Client: The target is the bacterial ribonuclease VapC: MTRYLCDTNCLIASVCDWHEHHARTHAEVQRRNRAGQQLVLATHSLAEIYAVLTRLPPPRRMRGQDALTLIEGNWSDTPATHLTARETWDALRSAQLRNVRGGQMYDALIATAALKARSSAILTWNHRNFEPFAGDIRIESPP

The starting design is a 79-residue minibinder: MTIEELVDKLDEAETQEEWLKYAKQLMKAMNKEYGLPEDSKNMEVLKAFVELTIGPAISPNAAAQALGLKDADELLEKL

Computed backbone of the complex, before any changes:
């Protein structure tokens, strides 16, 4: 079964109907599901989604219970990849060798999770952030 | 108000009007922190504002759209 990982911003876009990329992201995730591809995610993306949803400006801001319900309804059965402490240290060493800087380090952790999950691709709206990994995994955006 | 106090006000805001009121004040404070005039319309300050108030996993365009605005340029002009 072909696996692909959505990064956090792509996951947010897929579930928030107000998001500029919602329609295109939602459609692409559905297309991949119909094609028999398996969505996977990095465990820490769940925490990031919760953080964003509970801090949006009103009226979009969600109460914690509503954010949790949305996350559970969409991803409770989705494979999630967690990095151990050792794997995180290895990701830092890999990031240094790839000349990763600043906030790209969080994308490097996502890319490391995608590789650990044996994903064929990362689906993202921030293709540039994953360029250091383009030689090891396909970096794709919804059409 | 301090930047920290303004962020608290944004977290407590119950209406879009209240949120925008304190968001405008926070943008002025952040412009000053960047060494800019208070009324500056600077995209880098807006990016920092969105990261500080919502988080790094959402773009300024998406933040604008959560407010019902078209894009980051419109949000920047509103703040």
């Amino acid at each position: 079964m072909t696996r692909y990982l959505c990064d956090t911003n792509c996951l947010i876009a897929s579930v928030c109907d107000w998001h500029e990329h919602h329609a295109r992201t939602h459609a692409e995730v559905q297309r991949r599901n119909r094609a028999g591809q398996q969505l996977v995610l990095a465990t820490h993306s769940l925490a990031e989604i919760y953080a964003v949803l509970t801090r949006l400006p009103p009226p979009r801001r969600m109460r914690g219970q509503d954010a949790l319900t949305l996350i559970e309804g969409n991803w409770s059965d989705t494979p999630a990849t967690h990095l151990t402490a050792r794997e995180t240290w290895d990701a830092l060493r890999s990031a240094q060798l790839r000349n990763v800087r600043g906030g790209q380090m969080y994308d490097a952790l996502i890319a490391t999770a995608a590789l650990k999950a044996r994903s064929s691709a990362i689906l993202t709206w921030n293709h540039r952030n994953f360029e250091p990994f383009a030689g090891d995994i396909r970096i794709e955006s919804p059409p | 108000m301090t930047i920290e106090e303004l962020v608290d006000k944004l977290d407590e805001a119950e209406t879009q009007e209240e949120w925008l009121k304190y968001a405008k004040q926070l943008m002025k404070a952040m412009n000053k922190e960047y060494g800019l005039p208070e009324d500056s319309k600077n995209m880098e300050v807006l990016k920092a504002f969105v990261e500080l108030t919502i988080g790094p996993a959402i773009s300024p365009n998406a933040a604008a759209q959560a407010l019902g605005l078209k894009d980051a340029d419109e949000l920047l002009e509103k703040l």

Where do they meet?

Consultant: The binder's first helix lies against target Arg55 and Arg61, and Trp19 in its second helix rests on target Pro57 and Pro58. Its third helix, the following loop and its fourth helix run from target Arg55 and Val52 toward Trp18, His19 and Glu20. All structures and binding effects here are computed, not measured. Each candidate is compared with the template, the best design so far.

Client: What does Val7Leu/Ala66Val do?

Consultant: Binder Val7 grazes target Arg55, while Ala66 sits against target Trp18, Pro57 and Arg60. The pair is expected to reduce affinity. Val66 adds target Leu56, but binder Ile54 leaves Arg55 and binder Gln65 loses its hydrogen bond to the target Glu20 backbone. The branched valine may nudge the fourth helix aside.

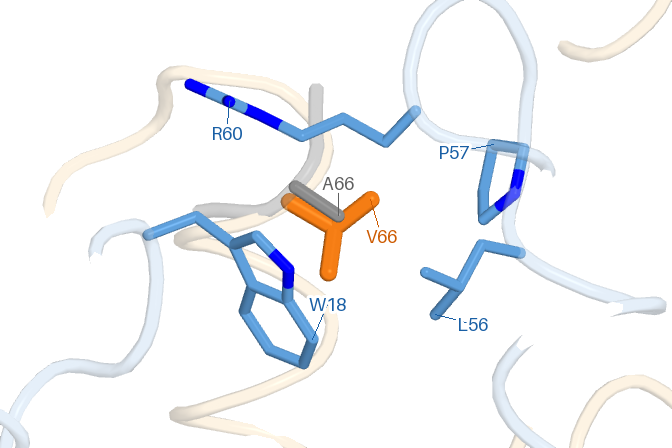
Binder mutation Ala66Val beside target Trp18, Leu56, Pro57 and Arg60, with the old side chain gray, the new one orange and target residues blue. Dashes in these pictures mark polar contacts in a single prediction; the description keeps to bonds found in a majority of the models.

Client: And Ile58Arg/Gln65Asn?

Consultant: Binder Ile58, in the loop, touches target Trp18 and Val52; Gln65 touches target Trp18 and Glu20, bonding to the latter's backbone. This candidate comes out far behind in the prediction. Arg58 trades greasy contacts for a hydrogen bond to target Asn9, and the shorter Asn65 keeps only its packing on Glu20. Uncovering Trp18 is a plausible cost.

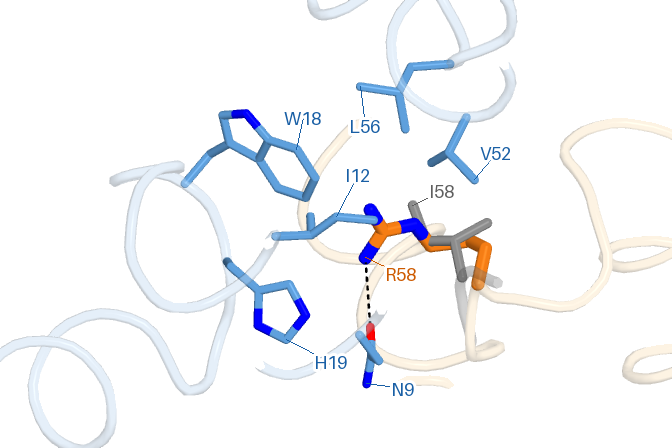
Binder mutation Ile58Arg with target Asn9, Trp18 and Val52.

Client: What about Leu10Val/Ala62Leu?

Consultant: Binder Leu10 makes a backbone hydrogen bond with target Arg61, and Ala62, in the fourth helix, meets target His19. The mutations are expected to reduce affinity. Val10 keeps the bond, while Leu62 turns to target Trp18 and Leu56, and binder Ile54 loses Arg55. The new hydrophobic contacts look reasonable, so the cause is unclear.

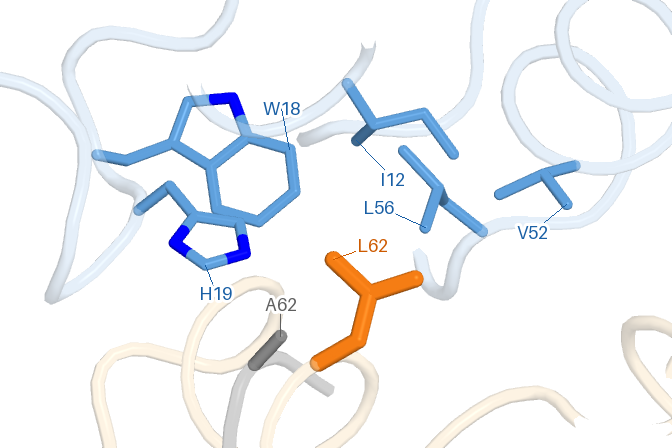
Binder mutation Ala62Leu near target Trp18, His19 and Leu56.

Client: How does Leu52Phe/Ala62Arg fare?

Consultant: Binder Leu52, in the third helix, has a backbone hydrogen bond with target Arg55; Ala62 again starts against target His19. The prediction puts the pair far behind. Arg62 bonds to target His19 and His21 and forms a salt bridge with Glu20, but Phe52 loses the Arg55 bond. New polar contacts may not repay that loss or the cost of shedding water.

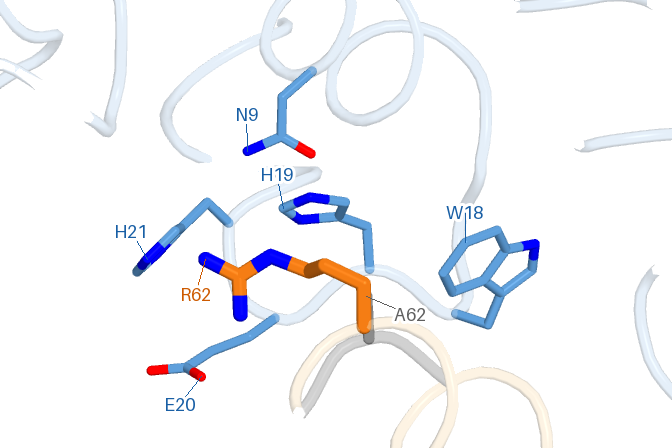
Binder mutation Ala62Arg beside target His19, Glu20 and His21.

Client: What happens with Asp11Gln/Ala62Tyr?

Consultant: Binder Asp11 forms a salt bridge with target Arg55 and a backbone hydrogen bond with Arg61, and Ala62 touches target His19. Affinity is expected to fall sharply. Neutral Gln11 bonds to the target Thr54 backbone but gives up the salt bridge. Tyr62 spreads over target Asn9 and His19 through His21, while binder Ile58 loses Val52. Lost charge or added bulk could be responsible.

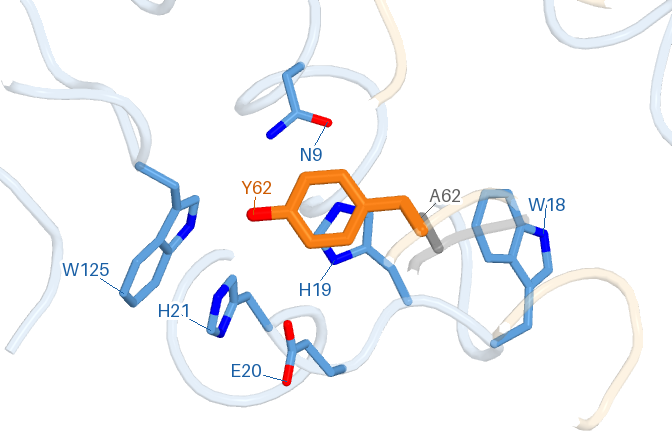
Binder mutation Ala62Tyr with target Asn9, His19, Glu20 and His21.

Client: And Ala57Phe/Ala62Glu?

Consultant: Binder Ala57, in the loop, touches target Thr8, and Ala62 touches target His19. This candidate comes out ahead in the prediction and becomes the template. Phe57 reaches target Glu48 and Tyr106 and makes a backbone hydrogen bond with Asn9; Glu62 bonds to target Asn9 and His19. The ring probably fills space alanine leaves empty while glutamate finds polar partners, though their shares cannot be separated.

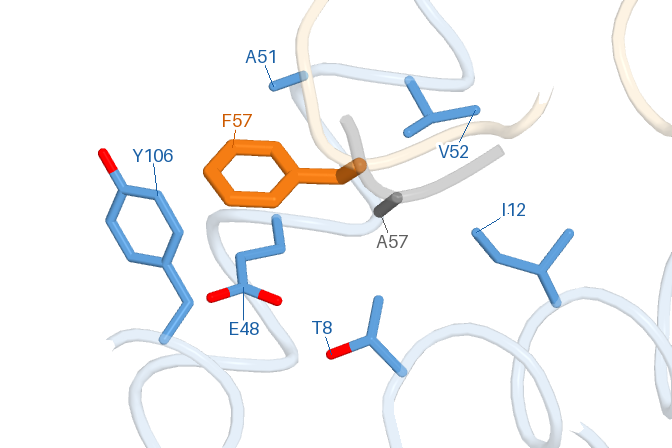
Binder mutation Ala57Phe near target Thr8, Glu48 and Tyr106.

Client: What does Leu10Met/Asn31Leu do?

Consultant: Binder Leu10 holds target Arg61 through its backbone, and Asn31, in the second helix, has no lasting target contact. Predicted affinity is essentially unchanged, so the template stays. Met10 keeps the bond and Leu31 stays clear of the target, which suggests neither mutation changes anything the target relies on.

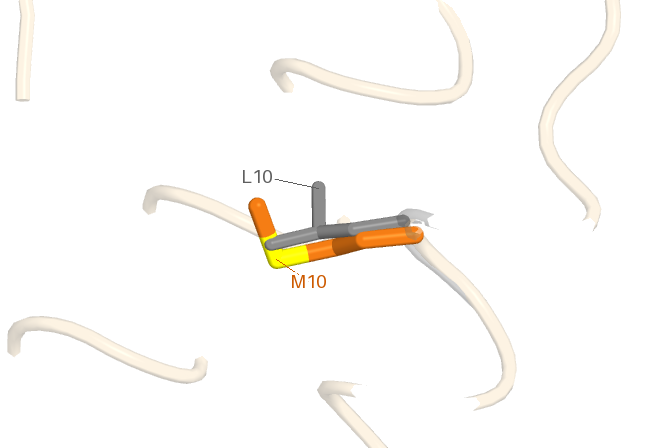
Binder mutation Leu10Met, with no target residue close enough to draw.

Client: What about Ala13Arg/Glu62Tyr?

Consultant: Binder Ala13, just after the first helix, has a backbone hydrogen bond with target Arg61, while Glu62 bonds to target Asn9 and His19. The pair is expected to reduce affinity greatly. No reliable binding arrangement emerges, so new contacts cannot be read. Arginine might repel target Arg61, or tyrosine might crowd the polar patch.

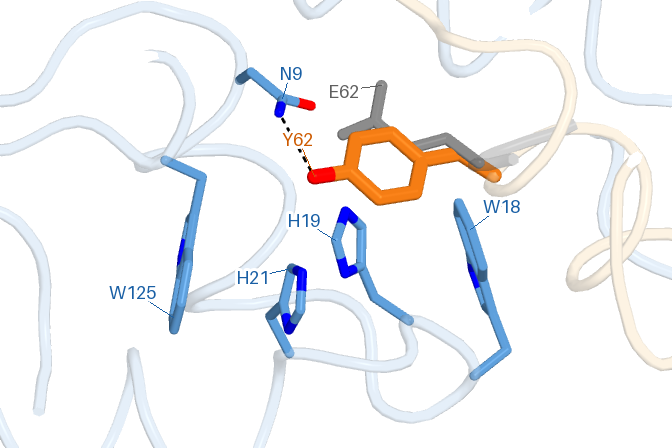
Binder mutation Glu62Tyr with target Asn9, Trp18 and His19.

Client: How about Asp11Glu/Ile54Glu?

Consultant: Binder Asp11 pairs with target Arg55, and Ile54, in the third helix, lies against target Arg55 and Pro57. The candidate falls far behind in the prediction. Glu11 preserves the salt bridge, but Glu54 only brushes those two residues. Replacing hydrophobic packing with a charge is the likelier problem, although the longer acid at 11 may contribute.

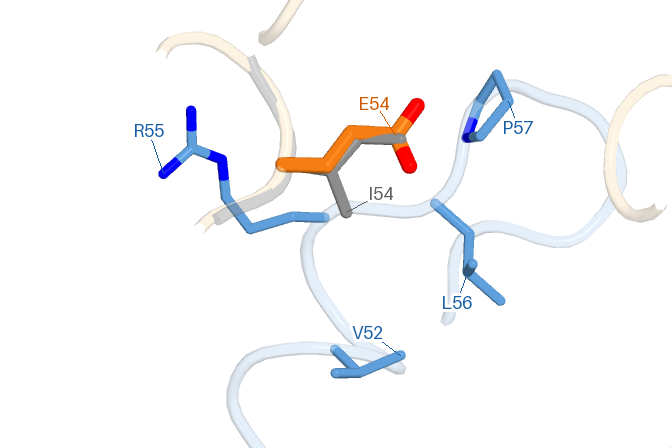
Binder mutation Ile54Glu beside target Val52, Arg55 and Pro57.

Client: And Asp11Ala/Glu12Val?

Consultant: Binder Asp11 supplies the salt bridge to target Arg55, and Glu12 skims target Arg61. These mutations are expected to reduce affinity. Ala11 merely rests on Arg55, Val12 remains peripheral, and binder Leu52 loses its Arg55 bond. Removing acids beside target arginines probably costs electrostatic attraction.

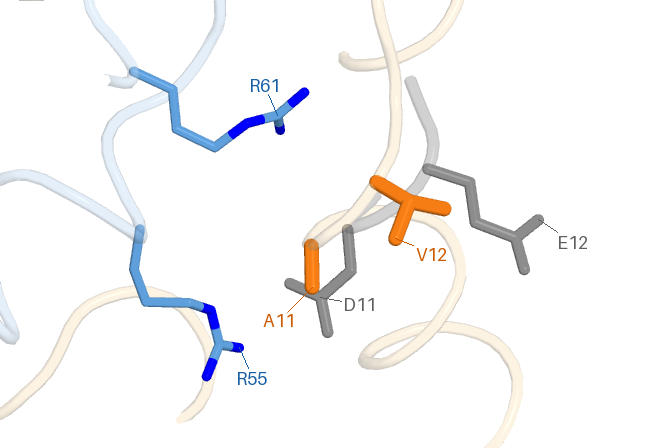
Binder mutations Asp11Ala and Glu12Val near target Arg55 and Arg61.

Client: What happens with Gln16Glu/Asn61Glu?

Consultant: Binder Gln16, in the second helix, lightly touches target Pro58 and Pro59; binder Asn61, in the fourth, has no consistent partner. The pair is expected to enhance affinity and is carried into the template. Glu16 stays marginal and Glu61 just reaches target Asn126. Binder Ile54 moves from target Arg55 and Pro57 to Val52, which Phe57 also gains, while Glu62 approaches the like-charged target Asp7. The direct contacts don't explain the gain; a subtle reseating might.

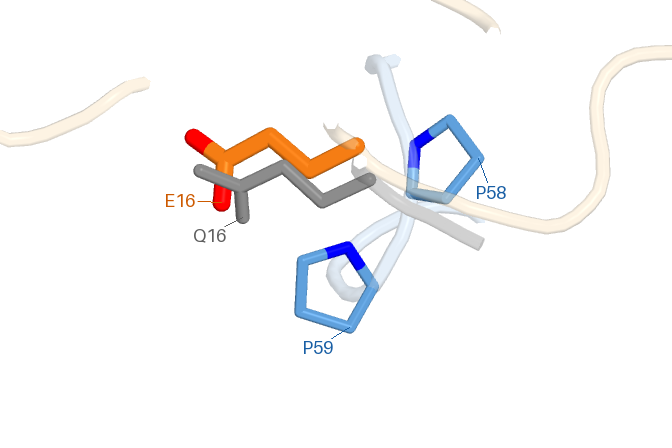
Binder mutation Gln16Glu near target Pro58 and Pro59.

Client: What about Glu12Leu/Phe57Leu?

Consultant: Binder Glu12 skims target Arg61, and Phe57 now nestles among target Glu48, Ala51, Val52 and Tyr106. The prediction leaves this candidate far behind. Leu57 keeps Glu48 and Tyr106 but misses Ala51 and Val52, and binder Ala13 loses its Arg61 bond. Leucine probably underfills the space, though losing the acid at 12 could also matter.

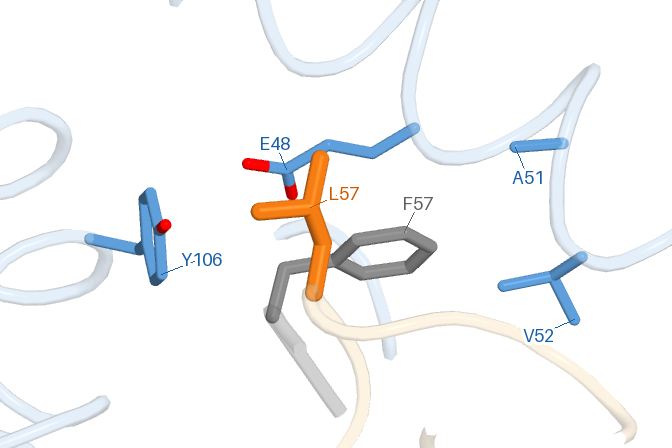
Binder mutation Phe57Leu among target Glu48, Ala51, Val52 and Tyr106.

Client: How does Glu16Arg/Ile58Val fare?

Consultant: Binder Glu16 brushes target Pro58 and Pro59, and Ile58 by now only grazes target Val52. A large drop in affinity is expected. Val58 settles on Val52, but binder Ile54 loses that residue and Phe57 loses target Ala51. Arg16 hardly touches Pro58. Disturbed packing, or positive charge facing an arginine-rich target loop, could account for it.

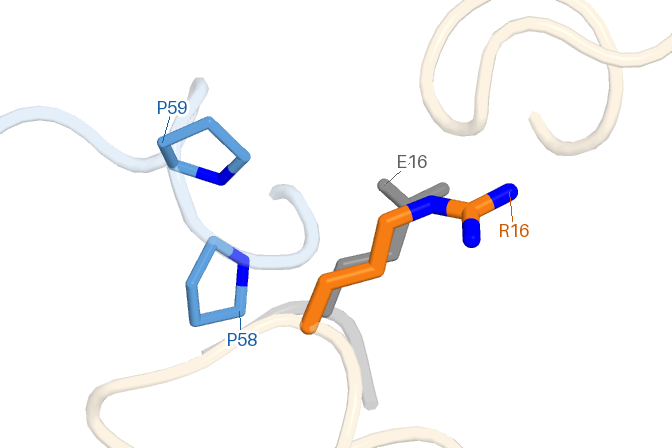
Binder mutation Glu16Arg near target Pro58 and Pro59.

Client: And Glu16Arg/Glu62His?

Consultant: Binder Glu16 sits by the same prolines. Glu62 now touches target Asn9 and bonds to Asn129, close to the acidic Asp7 and Asp107. This pair comes out far behind in the prediction. The binder shifts, His62 bonds to target His19 and Glu20, and binder Pro56 loses target Tyr106. Moving away from the acids brings no net benefit, but Arg16 clouds any verdict on histidine.

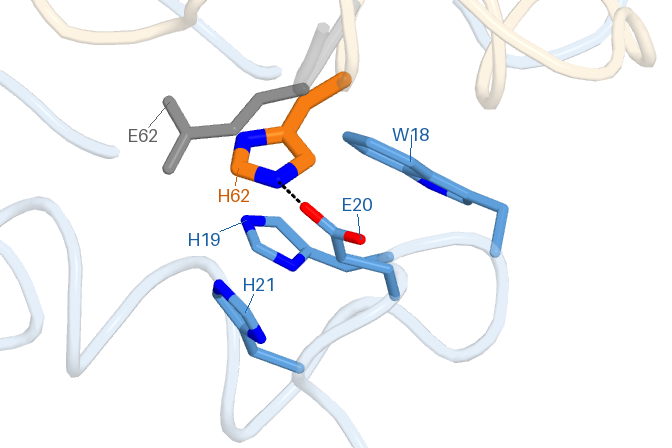
Binder mutation Glu62His beside target His19 and Glu20, with the old binder overlaid on the new pose.

Client: What does Asp11Tyr/Glu62Ser do?

Consultant: Binder Asp11 bridges to target Arg55, and Glu62 contacts target Asn9 and Asn129. The mutations are expected to reduce affinity substantially. Tyr11 hydrogen-bonds to Arg55, and Ser62 meets target Trp18 and the Glu20 backbone. The binder repositions, and its Leu52 and Thr53 lose their backbone bonds to Arg55. The two acids may help hold the binder in register.

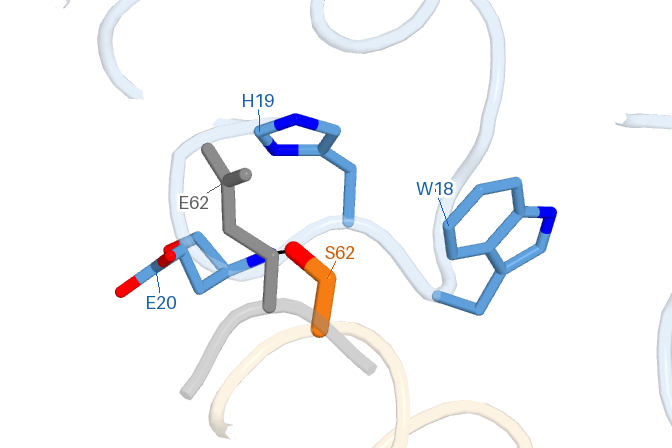
Binder mutation Glu62Ser beside target Trp18, His19 and Glu20, with the old binder overlaid on the new pose.

Client: What about Leu52Gln/Ile54Lys?

Consultant: Binder Leu52 bonds through its backbone to target Arg55, and Ile54 lies on target Val52. The candidate lands far behind in the prediction, with no trustworthy placement on the target. Lysine would put a positive charge by a hydrophobic patch and Arg55, and glutamine might unsettle the third helix, but both explanations are conjecture.

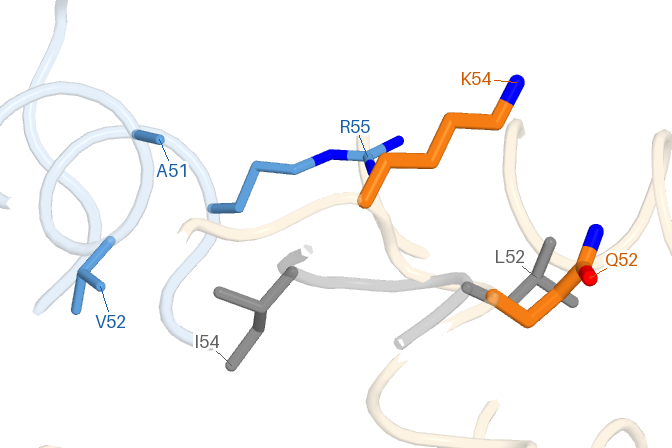
Binder mutations Leu52Gln and Ile54Lys near target Ala51, Val52 and Arg55, with the variant overlaid on the earlier design's pose.

Client: How about Thr53Val/Leu67Phe?

Consultant: Binder Thr53 has a backbone hydrogen bond with target Arg55, and Leu67, in the fourth helix, rests on target Leu56 and Pro57. This candidate is expected to enhance affinity, making it the new template. Both positions keep their partners. Binder Gln65 gains contacts with target His19, Glu20 and His21, although Leu52 loses its Arg55 bond. The broader ring may cover the leucine and proline better, and valine may also help.

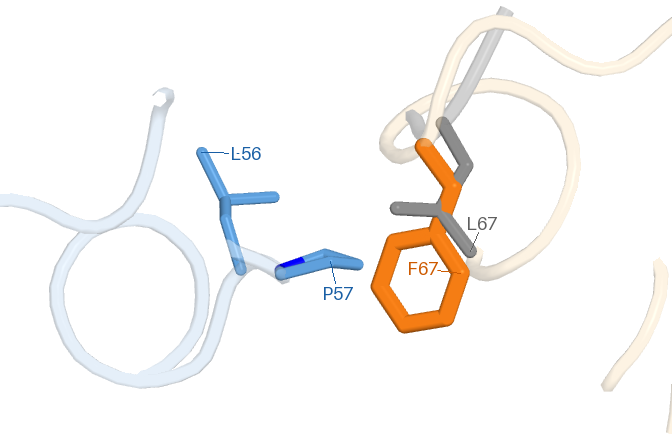
Binder mutation Leu67Phe against target Leu56 and Pro57.

Client: And Val53Lys/Pro56Glu?

Consultant: Binder Val53 keeps that backbone bond with target Arg55, and Pro56, in the loop, lies against target Tyr106. Affinity is expected to drop steeply, and the binder finds no dependable position. Lysine could repel Arg55, while removing proline could loosen the loop that presents binder Phe57.

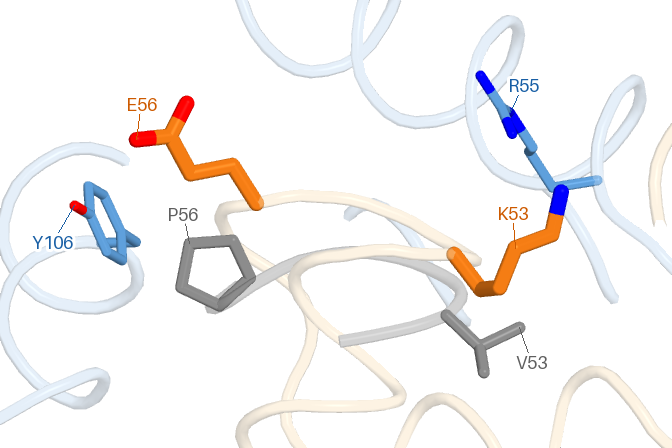
Binder mutations Val53Lys and Pro56Glu near target Arg55 and Tyr106.

Client: Which design is best overall?

Consultant: The one carrying Gln16Glu/Thr53Val/Ala57Phe/Asn61Glu/Ala62Glu/Leu67Phe. It comes out far ahead of the start in the prediction, with a confidently modelled interface.

Its sequence is: MTIEELVDKLDEAETEEEWLKYAKQLMKAMNKEYGLPEDSKNMEVLKAFVELVIGPFISPEEAAQAFGLKDADELLEKL

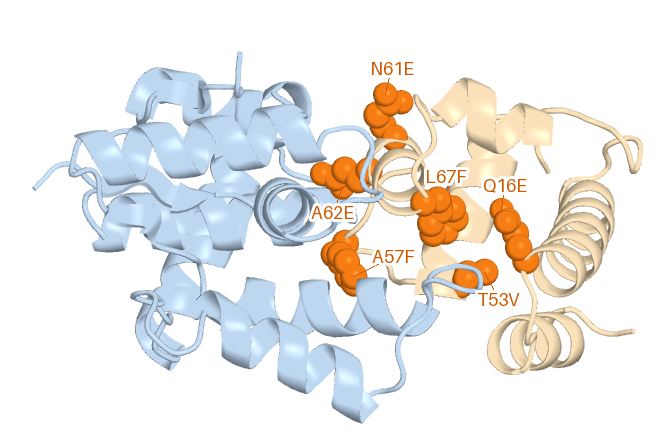
The whole final complex, with the target pale blue, the binder pale orange and side chains that differ from the start as orange spheres.

Client: So what does this target want from a binder?

Consultant: The predictions favor hydrophobic side chains over the target's Ala51-to-Pro58 stretch and Tyr106. Binder Phe57 sits among target Glu48, Ala51, Val52 and Tyr106, flanked by Ile54 on Val52 and Pro56 on Tyr106. Binder Phe67 covers target Leu56 and Pro57, and Trp19 covers Pro57 and Pro58.

Around that packing, they favor binder Asp11 paired with target Arg55, backbone hydrogen bonds from binder positions 10 and 13 to Arg61 and from 53 to Arg55, and a small residue at 66 beside target Trp18. Binder Gln65 reaches target Asn9 and His19 through His21. Glutamate is favored at binder 62, bonding to target Asn129 despite nearby acids, and also at 16 and 61, for less evident reasons.

They disfavor charges at binder 53, 54 and 56, arginine at 13, 16 or 58, shrinking Phe57, and replacing Asp11 or Glu62. Since mutations come in pairs, each single-position preference is an inference, and extra contacts alone do not ensure better predicted affinity.